# Designing an antibody against ribosomal protein uL24

The target is large ribosomal subunit protein uL24 from Roseiflexus sp.: MHVKTGDEVLIITGKDRGKRGKIKEARPKEQRVIVEGLNIVKRHMKPRGPTRPGGIIEMEAPIHVSNVMLICPTCGRASRTGHRFLEETDHKGRPKKVRYCKACDAVIDE

The starting antibody Fv, with heavy (HC) and light (LC) chains each numbered sequentially: VH: QVQLVQSGAEVKKPGASVKVSCKAFGYTFTKSVIHWVRQAPGQGLEWVGWIDPKKGKTNYAQKFQGRVTMTRDTSISTAYMELSRLRSDDTAVYYCARYVGGPELKIIWGQGTMVTVSS VL: DIQMTQSPSSVSASVGDRVTIACRASESIIILLNWYQQRPGKAPQLLIYAASRLASGVPSRFSGSGSGTDFTLTINSLQPEDFATYYCQQDLDDPLTFGGGTKLEIK

The predicted pose of the binder on its target:
């Protein structure tokens, strides 16, 4: 996925189009993310014991990653991302793979 | 508060060079790209390019390739735009600007620097 | 390069009028369209971003719409302080490009 937990993203489709928010949870297997305060849906919840009476709750529903764009922390633009290898290596001697912003060429994963 | 403060107005002759400064306040200078935009008198806005102050990387509009150089001095949080081989149609107000992230987009502009090129 | 075509180049209108300004991109820019207001002698100020989102402090009489290539700025009840020049700008790709501007004159 081109986005990770903690990234700021722009929503490009649907009811939240044009809104920005932080990813609180990434779900790589679903290709979806949970964005703080966005894609709010109403769920009918059945009672679950004496402390959980049920009712209608608002919750953040997952958003498919094709409907978000990363907001680059360096240039502040909603941008496409690429990958590159740094000269630095990880603990196994492999070049570090990082995301970069295609709008300003800055490394995102620093 | 976040602020960009530019150097004062310049008057130059054709063939000379000009170097405009843009000093950043209220944020970590190396964490944000600086854009340069110009506006000739009575005309629209024209993007000149950007500089990433951290690594010094630049991108220039094709029209300015070979004549513009953007640099920075991180010790004084200042970006520079130098335009060489000036001609009369380079007369313009030159702005620096940056994006500010968050839940909504903000853009901070410098106050502008008038550069007049006349013989 | 993405060309931005803005129309009309000028508008003359009265206080209270509804004014609409159009901006067209030469290729899809998704929703990455900013609108700026510029008063004489001042730097531009961000009015709308992401085609439709009001910047902080912008009155609700301003609105933006569109996606892809066709975008619109609307002022629903023109006020005397809205006398300015308005620019659209695509924010998808370098070089960043602006529309030619619309000068709004209040009768």
């Amino acid at each position: 996925m081109h986005v990770k937990t903690g990234d700021e993203v722009l929503i490009i489709t649907g009811k939240d189009r044009g809104k920005r928010g932080k990813i609180k949870e990434a779900r790589p297997k679903e290709q979806r993310v949970i964005v703080e305060g966005l894609n709010i849906v109403k769920r009918h919840m059945k009672p679950r014991g004496p402390t959980r009476p049920g009712g209608i709750i608002e919750m953040e529903a997952p958003i498919h990653v094709s409907n978000v764009m990363l907001i680059c922390p360096t240039c502040g633009r909603a941008s496409r991302t690429g990958h590159r290898f740094l000269e630095e290596t990880d603990h196994k001697g492999r070049p570090k793979k990082v995301r970069y912003c295609k709008a300003c060429d800055a490394v995102i994963d620093e | 508060q976040v602020q960009l403060v530019q150097s004062g107005a310049e008057v130059k002759k054709p063939g000379a060079s000009v170097k405009v400064s843009c000093k950043a306040f209220g944020y970590t200078f190396t964490k944000s790209v600086i854009h340069w935009v110009r506006q000739a008198p009575g005309q629209g806005l024209e993007w000149v390019g950007w500089i990433d102050p951290k690594k010094g990387k630049t991108n220039y509009a094709q029209k300015f390739q070979g004549r513009v150089t953007m640099t920075r001095d991180t010790s004084i949080s200042t970006a520079y735009m130098e335009l060489s081989r000036l001609r009369s149609d380079d007369t313009a107000v030159y702005y620096c600007a940056r994006y500010v992230g968050g839940p909504e987009l903000k853009i901070i502009w410098g106050q502008g620097t008038m550069v007049t090129v006349s013989s | 390069d993405i060309q931005m075509t803005q129309s009309p180049s000028s508008v003359s209108a009265s206080v209270g009028d509804r004014v609409t300004i159009a901006c067209r991109a030469s290729e899809s820019i998704i929703i990455l369209l900013n609108w700026y207001q510029q008063r004489p002698g001042k730097a531009p100020q961000l009015l709308i971003y992401a085609a439709s989102r009001l910047a902080s402090g912008v009155p609700s009489r301003f609105s933006g719409s569109g996606s892809g290539t066709d975008f619109t700025l609307t002022i629903n009840s023109l006020q005397p302080e809205d006398f300015a020049t308005y620019y659209c700008q695509q924010d998808l790709d370098d070089p960043l490009t602006f529309g030619g501007g619309t000068k709004l004159e209040i009768k």

All structures and binding effects described here come from a prediction model, not from experiments.

Trial 1. What does HC K55->D + HC Y99->F do to the starting design, our first baseline? Prediction: it scores far below and is dropped. In the baseline, HC K55 grazes target E110, and HC Y99 rests against target G76 and R77. The substitutions reverse a charge near a glutamate and remove a hydroxyl, but the model cannot place the variant reliably, so the cause stays open.

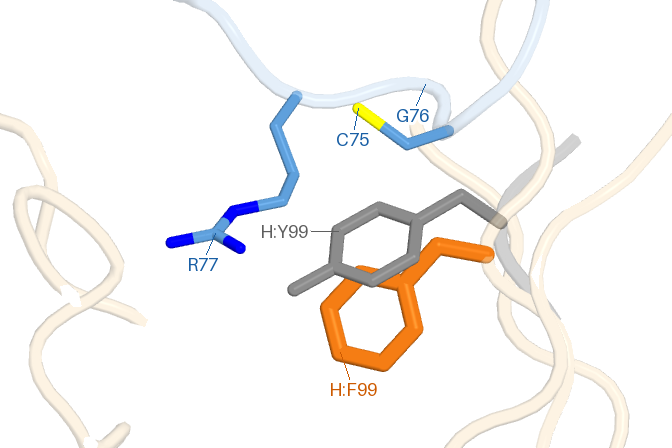
HC Y99->F beside target C75, G76 and R77, with the old side chain gray, the new one orange and the target blue. Only one of the repeated predictions is pictured each time, with dashes for its possible hydrogen bonds; a bond that most other predictions lack is treated as absent in the text.

Trial 2. How does HC Y99->F + HC G101->D fare? Prediction: it is less likely to bind, by the model, and the baseline stays. The phenylalanine packs against target R77 but no longer G76, while HC 101 trades a light touch on target R20 for ones on P73 and G76. Hydrogen bonds from HC G102 to target R20 and from LC R53 to target R17 disappear, which may explain the decline.

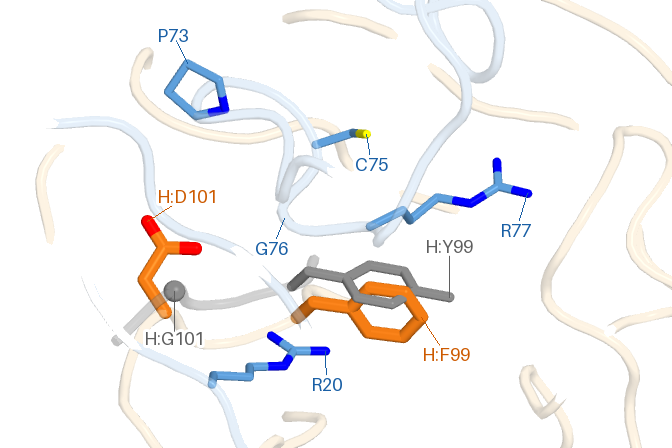
HC Y99->F + HC G101->D with target R20, P73, C75, G76 and R77.

Trial 3. What about HC P103->R + LC L92->D? Prediction: the pair scores above the baseline and is carried forward. LC L92 only brushes target R77 and R80, whereas the aspartate forms a salt bridge with R80. HC R103 makes just faint contact with target R20 and G21. The new charge pair is a plausible source of the gain, though neither substitution is tested alone.

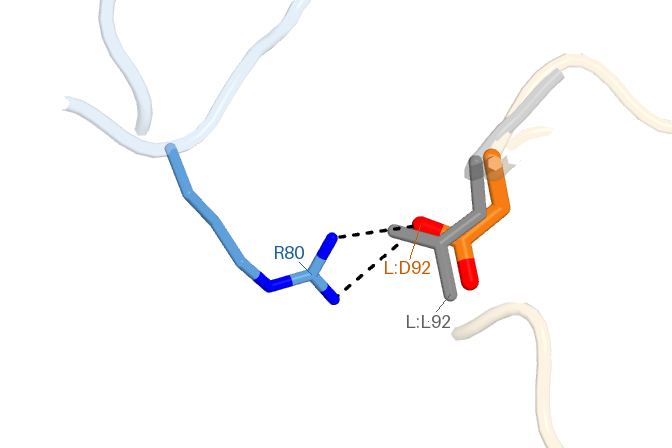
LC L92->D next to target R80.

Trial 4. What follows from HC Y99->W + LC R53->Q? Prediction: modelled affinity is about the same, so the baseline stands. Glutamine removes a positive charge near target K19, keeps the packing on G18 and K19, and hydrogen-bonds to the R17 backbone. The tryptophan, however, only skims target C75 and R77, giving up the tyrosine's closer fit. A gain and a loss may be cancelling.

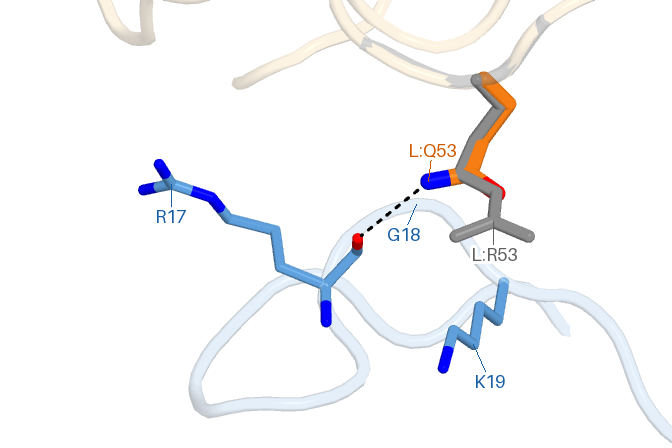
LC R53->Q alongside target R17, G18 and K19.

Trial 5. Where does HC H35->E + HC R103->H land? Prediction: far below the baseline, so neither is kept. HC 35 is at the edge of contact with target R77 before and after, and HC H103 lightly touches target E8 and R20. Such modest contacts do not explain so large a drop.

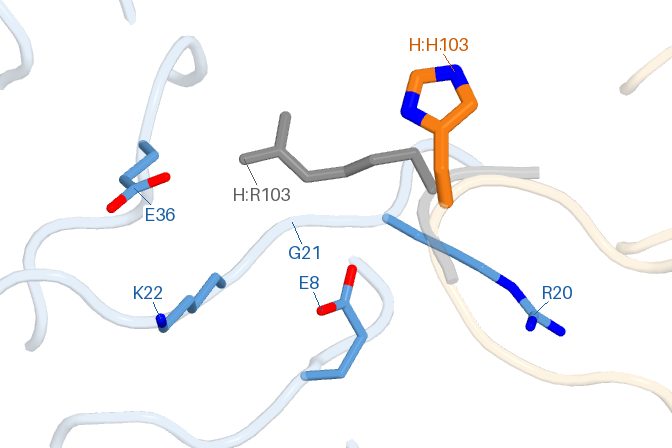
HC R103->H among target E8, R20, G21, K22 and E36.

Trial 6. How does HC Y99->W + HC L105->A compare? Prediction: expected affinity is much lower, and the pair is discarded. Tryptophan again sits loosely, and the short alanine gives up the leucine's packing against target R20. Trial 4 tolerates the tryptophan, casting suspicion on the alanine. Yet that trial loses the same R20 contact, so the leucine may matter for another reason, such as supporting its loop.

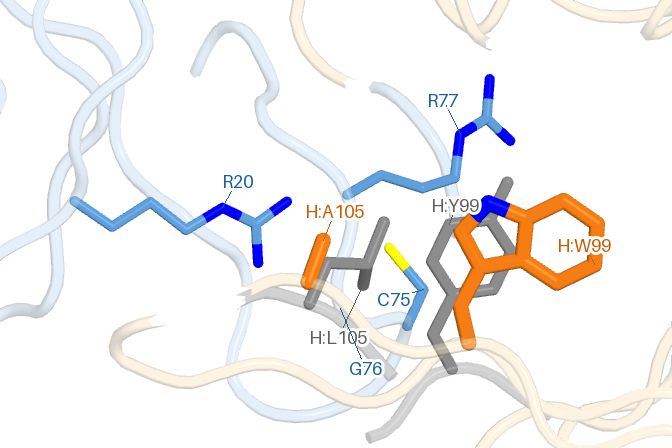
HC Y99->W + HC L105->A with target R20, C75, G76 and R77.

Trial 7. What happens with two tyrosines, HC K57->Y + HC G102->Y? Prediction: the model finds binding far less likely, and the baseline holds. There, HC K57 lies against target D105, and the HC G102 backbone hydrogen-bonds to target R20. The variant has no dependable pose to inspect. A bulky ring may not suit the glycine's place in the loop, or the lysine's charge may be missed.

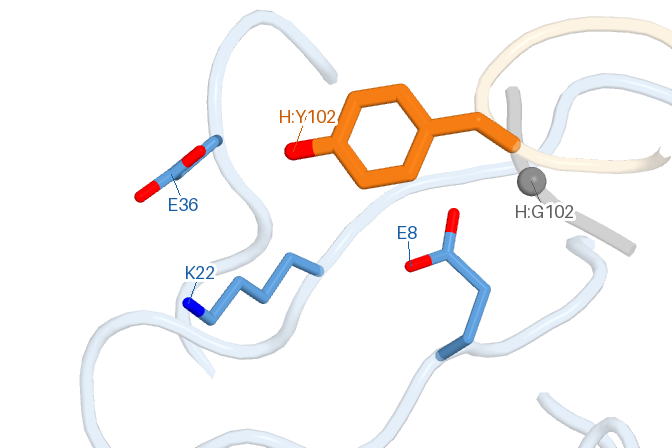
HC G102->Y shown with target E8, K22 and E36.

Trial 8. What is the effect of LC Y49->E + LC R53->F? Prediction: this variant scores far below the baseline and is set aside. The framework glutamate turns a slight contact with target R20 into a salt bridge, and two more bridges appear elsewhere. But the phenylalanine hardly reaches target G18, where the arginine covers G18 and K19, and LC A50 also loosens from G18. Extra charge pairs apparently cannot make up for the poorer fit.

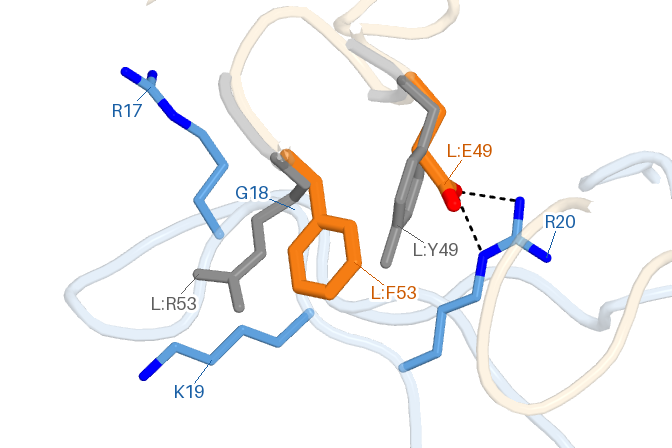
LC Y49->E + LC R53->F beside target R17, G18, K19 and R20.

Trial 9. What comes of HC G101->A + LC S52->N? Prediction: computed affinity is higher, making this the new baseline. Where glycine grazes target R20, alanine lightly meets target I71, C72, P73 and G76. LC 52 remains peripheral, near target R17. Meanwhile HC R103 gains a salt bridge with target E8 and takes over from HC L105 in packing against R20. The added methyl may settle the loop, although the credit belongs to the pair.

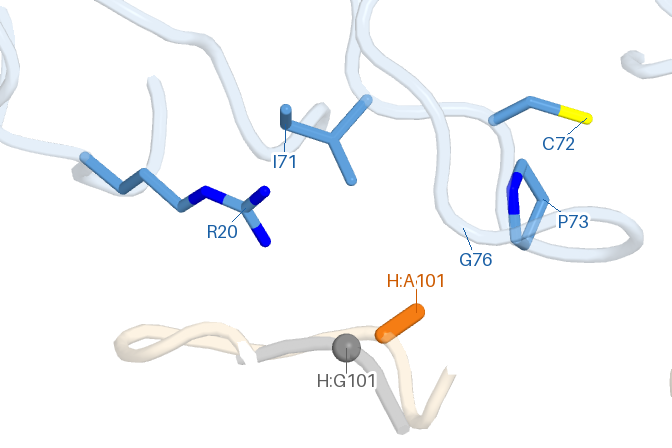
HC G101->A with target R20, I71, C72, P73 and G76.

Trial 10. How does the model judge HC L105->E + LC A50->S? Prediction: much less likely to bind, so both are left behind. In the baseline, the leucine brushes target R20 and G76, and the alanine sits against target G18. Both replacements are more polar, which may suit these sites poorly, but the new complex is too uncertain to tell.

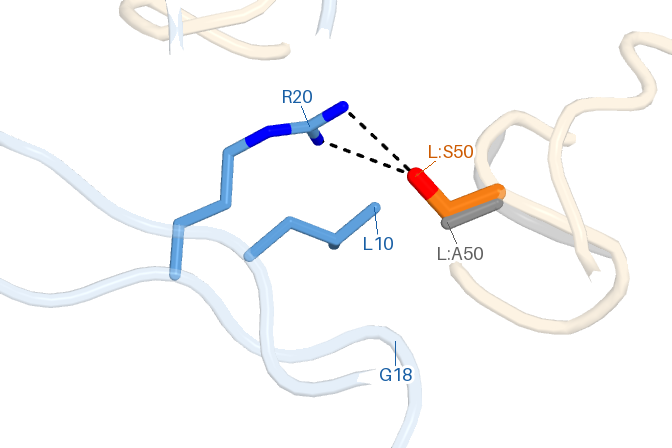
LC A50->S shown with target L10, G18 and R20.

Trial 11. What if two acids grow longer, with LC D92->E + LC D93->E? Prediction: the variant scores about level with the baseline, and the aspartates stay. LC E92 preserves the salt bridge with target R80, and LC 93 still only skims target R77. Charge seems to count for more than length at LC 92.

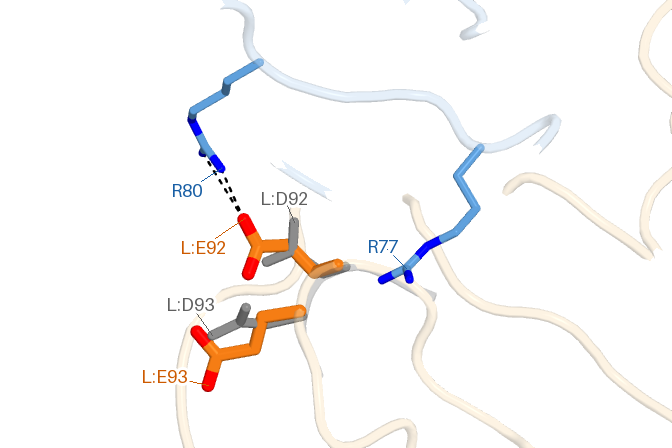
LC D92->E + LC D93->E near target R77 and R80.

Trial 12. What does LC L32->W + LC D91->Q bring? Prediction: modelled affinity is far lower, leaving the baseline in place. LC L32 normally nestles against target M69, and LC D91 forms a salt bridge with target R77. Tryptophan could crowd the first site, and neutral glutamine cannot pair charges at the second. With no trustworthy pose, both explanations are tentative.

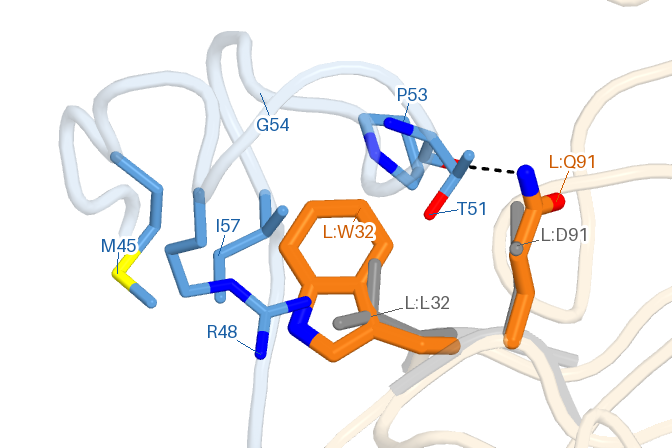
LC L32->W + LC D91->Q, with the old binder overlaid on the new, beside target M45, R48, T51, P53, G54 and I57.

Trial 13. How does HC Y99->N + HC R103->P turn out? Prediction: it scores far below the baseline and is not adopted. Asparagine hydrogen-bonds to the target C75 backbone but lacks the ring's packing on G76 and R77. Proline forfeits the salt bridge with target E8 and close contact with R20 and G21, and neighbouring HC G102 loses its bond to target R20. One new hydrogen bond probably cannot repay those losses.

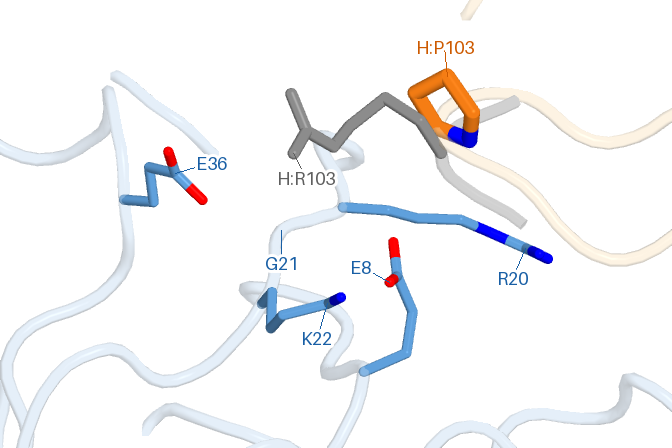
HC R103->P among target E8, R20, G21, K22 and E36.

Trial 14. What happens with LC N52->T + LC R53->Q? Prediction: the design is slightly more likely to bind, by the model, and becomes the baseline. Threonine, like the asparagine, only grazes target R17. As in trial 4, glutamine bonds to the target R17 backbone and keeps the packing on G18 and K19 without placing a positive charge by that lysine. This may explain the small gain, though the glutamine is never tested alone.

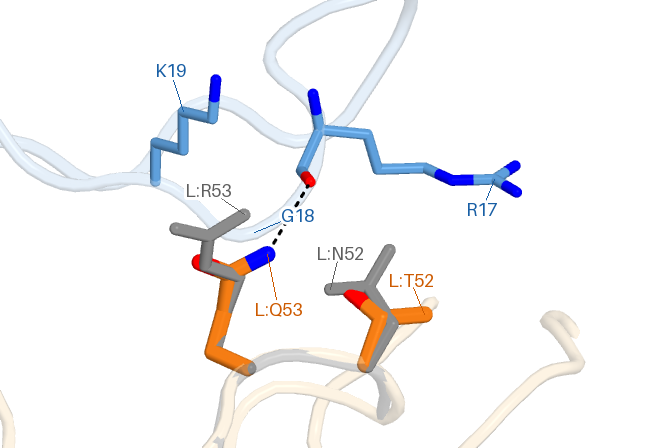
LC N52->T + LC R53->Q alongside target R17, G18 and K19.

The best design scores far above the start in predicted binding and carries HC G101->A + HC P103->R + LC S52->T + LC R53->Q + LC L92->D.

Its sequence is: VH: QVQLVQSGAEVKKPGASVKVSCKAFGYTFTKSVIHWVRQAPGQGLEWVGWIDPKKGKTNYAQKFQGRVTMTRDTSISTAYMELSRLRSDDTAVYYCARYVAGRELKIIWGQGTMVTVSS VL: DIQMTQSPSSVSASVGDRVTIACRASESIIILLNWYQQRPGKAPQLLIYAATQLASGVPSRFSGSGSGTDFTLTINSLQPEDFATYYCQQDDDDPLTFGGGTKLEIK

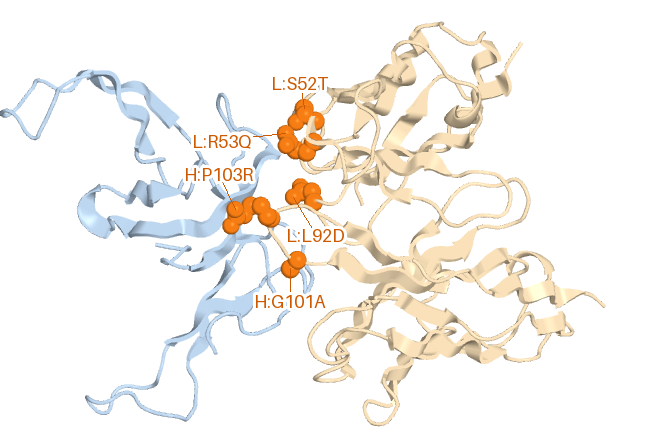
The whole final complex, with the target pale blue, the binder pale orange and side chains that differ from the start as orange spheres.

So what does this target want? The predictions favor complementary charges: acids at LC 91 and LC 94 for target R77, either acid at LC 92 for target R80, and arginine at HC 103 for target E8. Along target R17 to K19, they lean toward a small alanine at LC 50 and a neutral, hydrogen-bonding glutamine at LC 53.

They also favor close packing. Aliphatic LC I30, I31 and L32 cover target I12 and M69, while HC W50 and K57 meet target C104 and D105. HC V33, Y99 and A101 fit against the target loop from P73 to R77, with tyrosine the best-supported choice at HC 99. Backbone hydrogen bonds link HC V33 to target T74 and HC G102 to target R20.

The warnings are less certain, since every substitution is tried with a partner. The predictions argue against added bulk at HC 102 or LC 32, neutralizing LC D91, replacing HC R103 or L105, and gaining salt bridges at the expense of existing packing.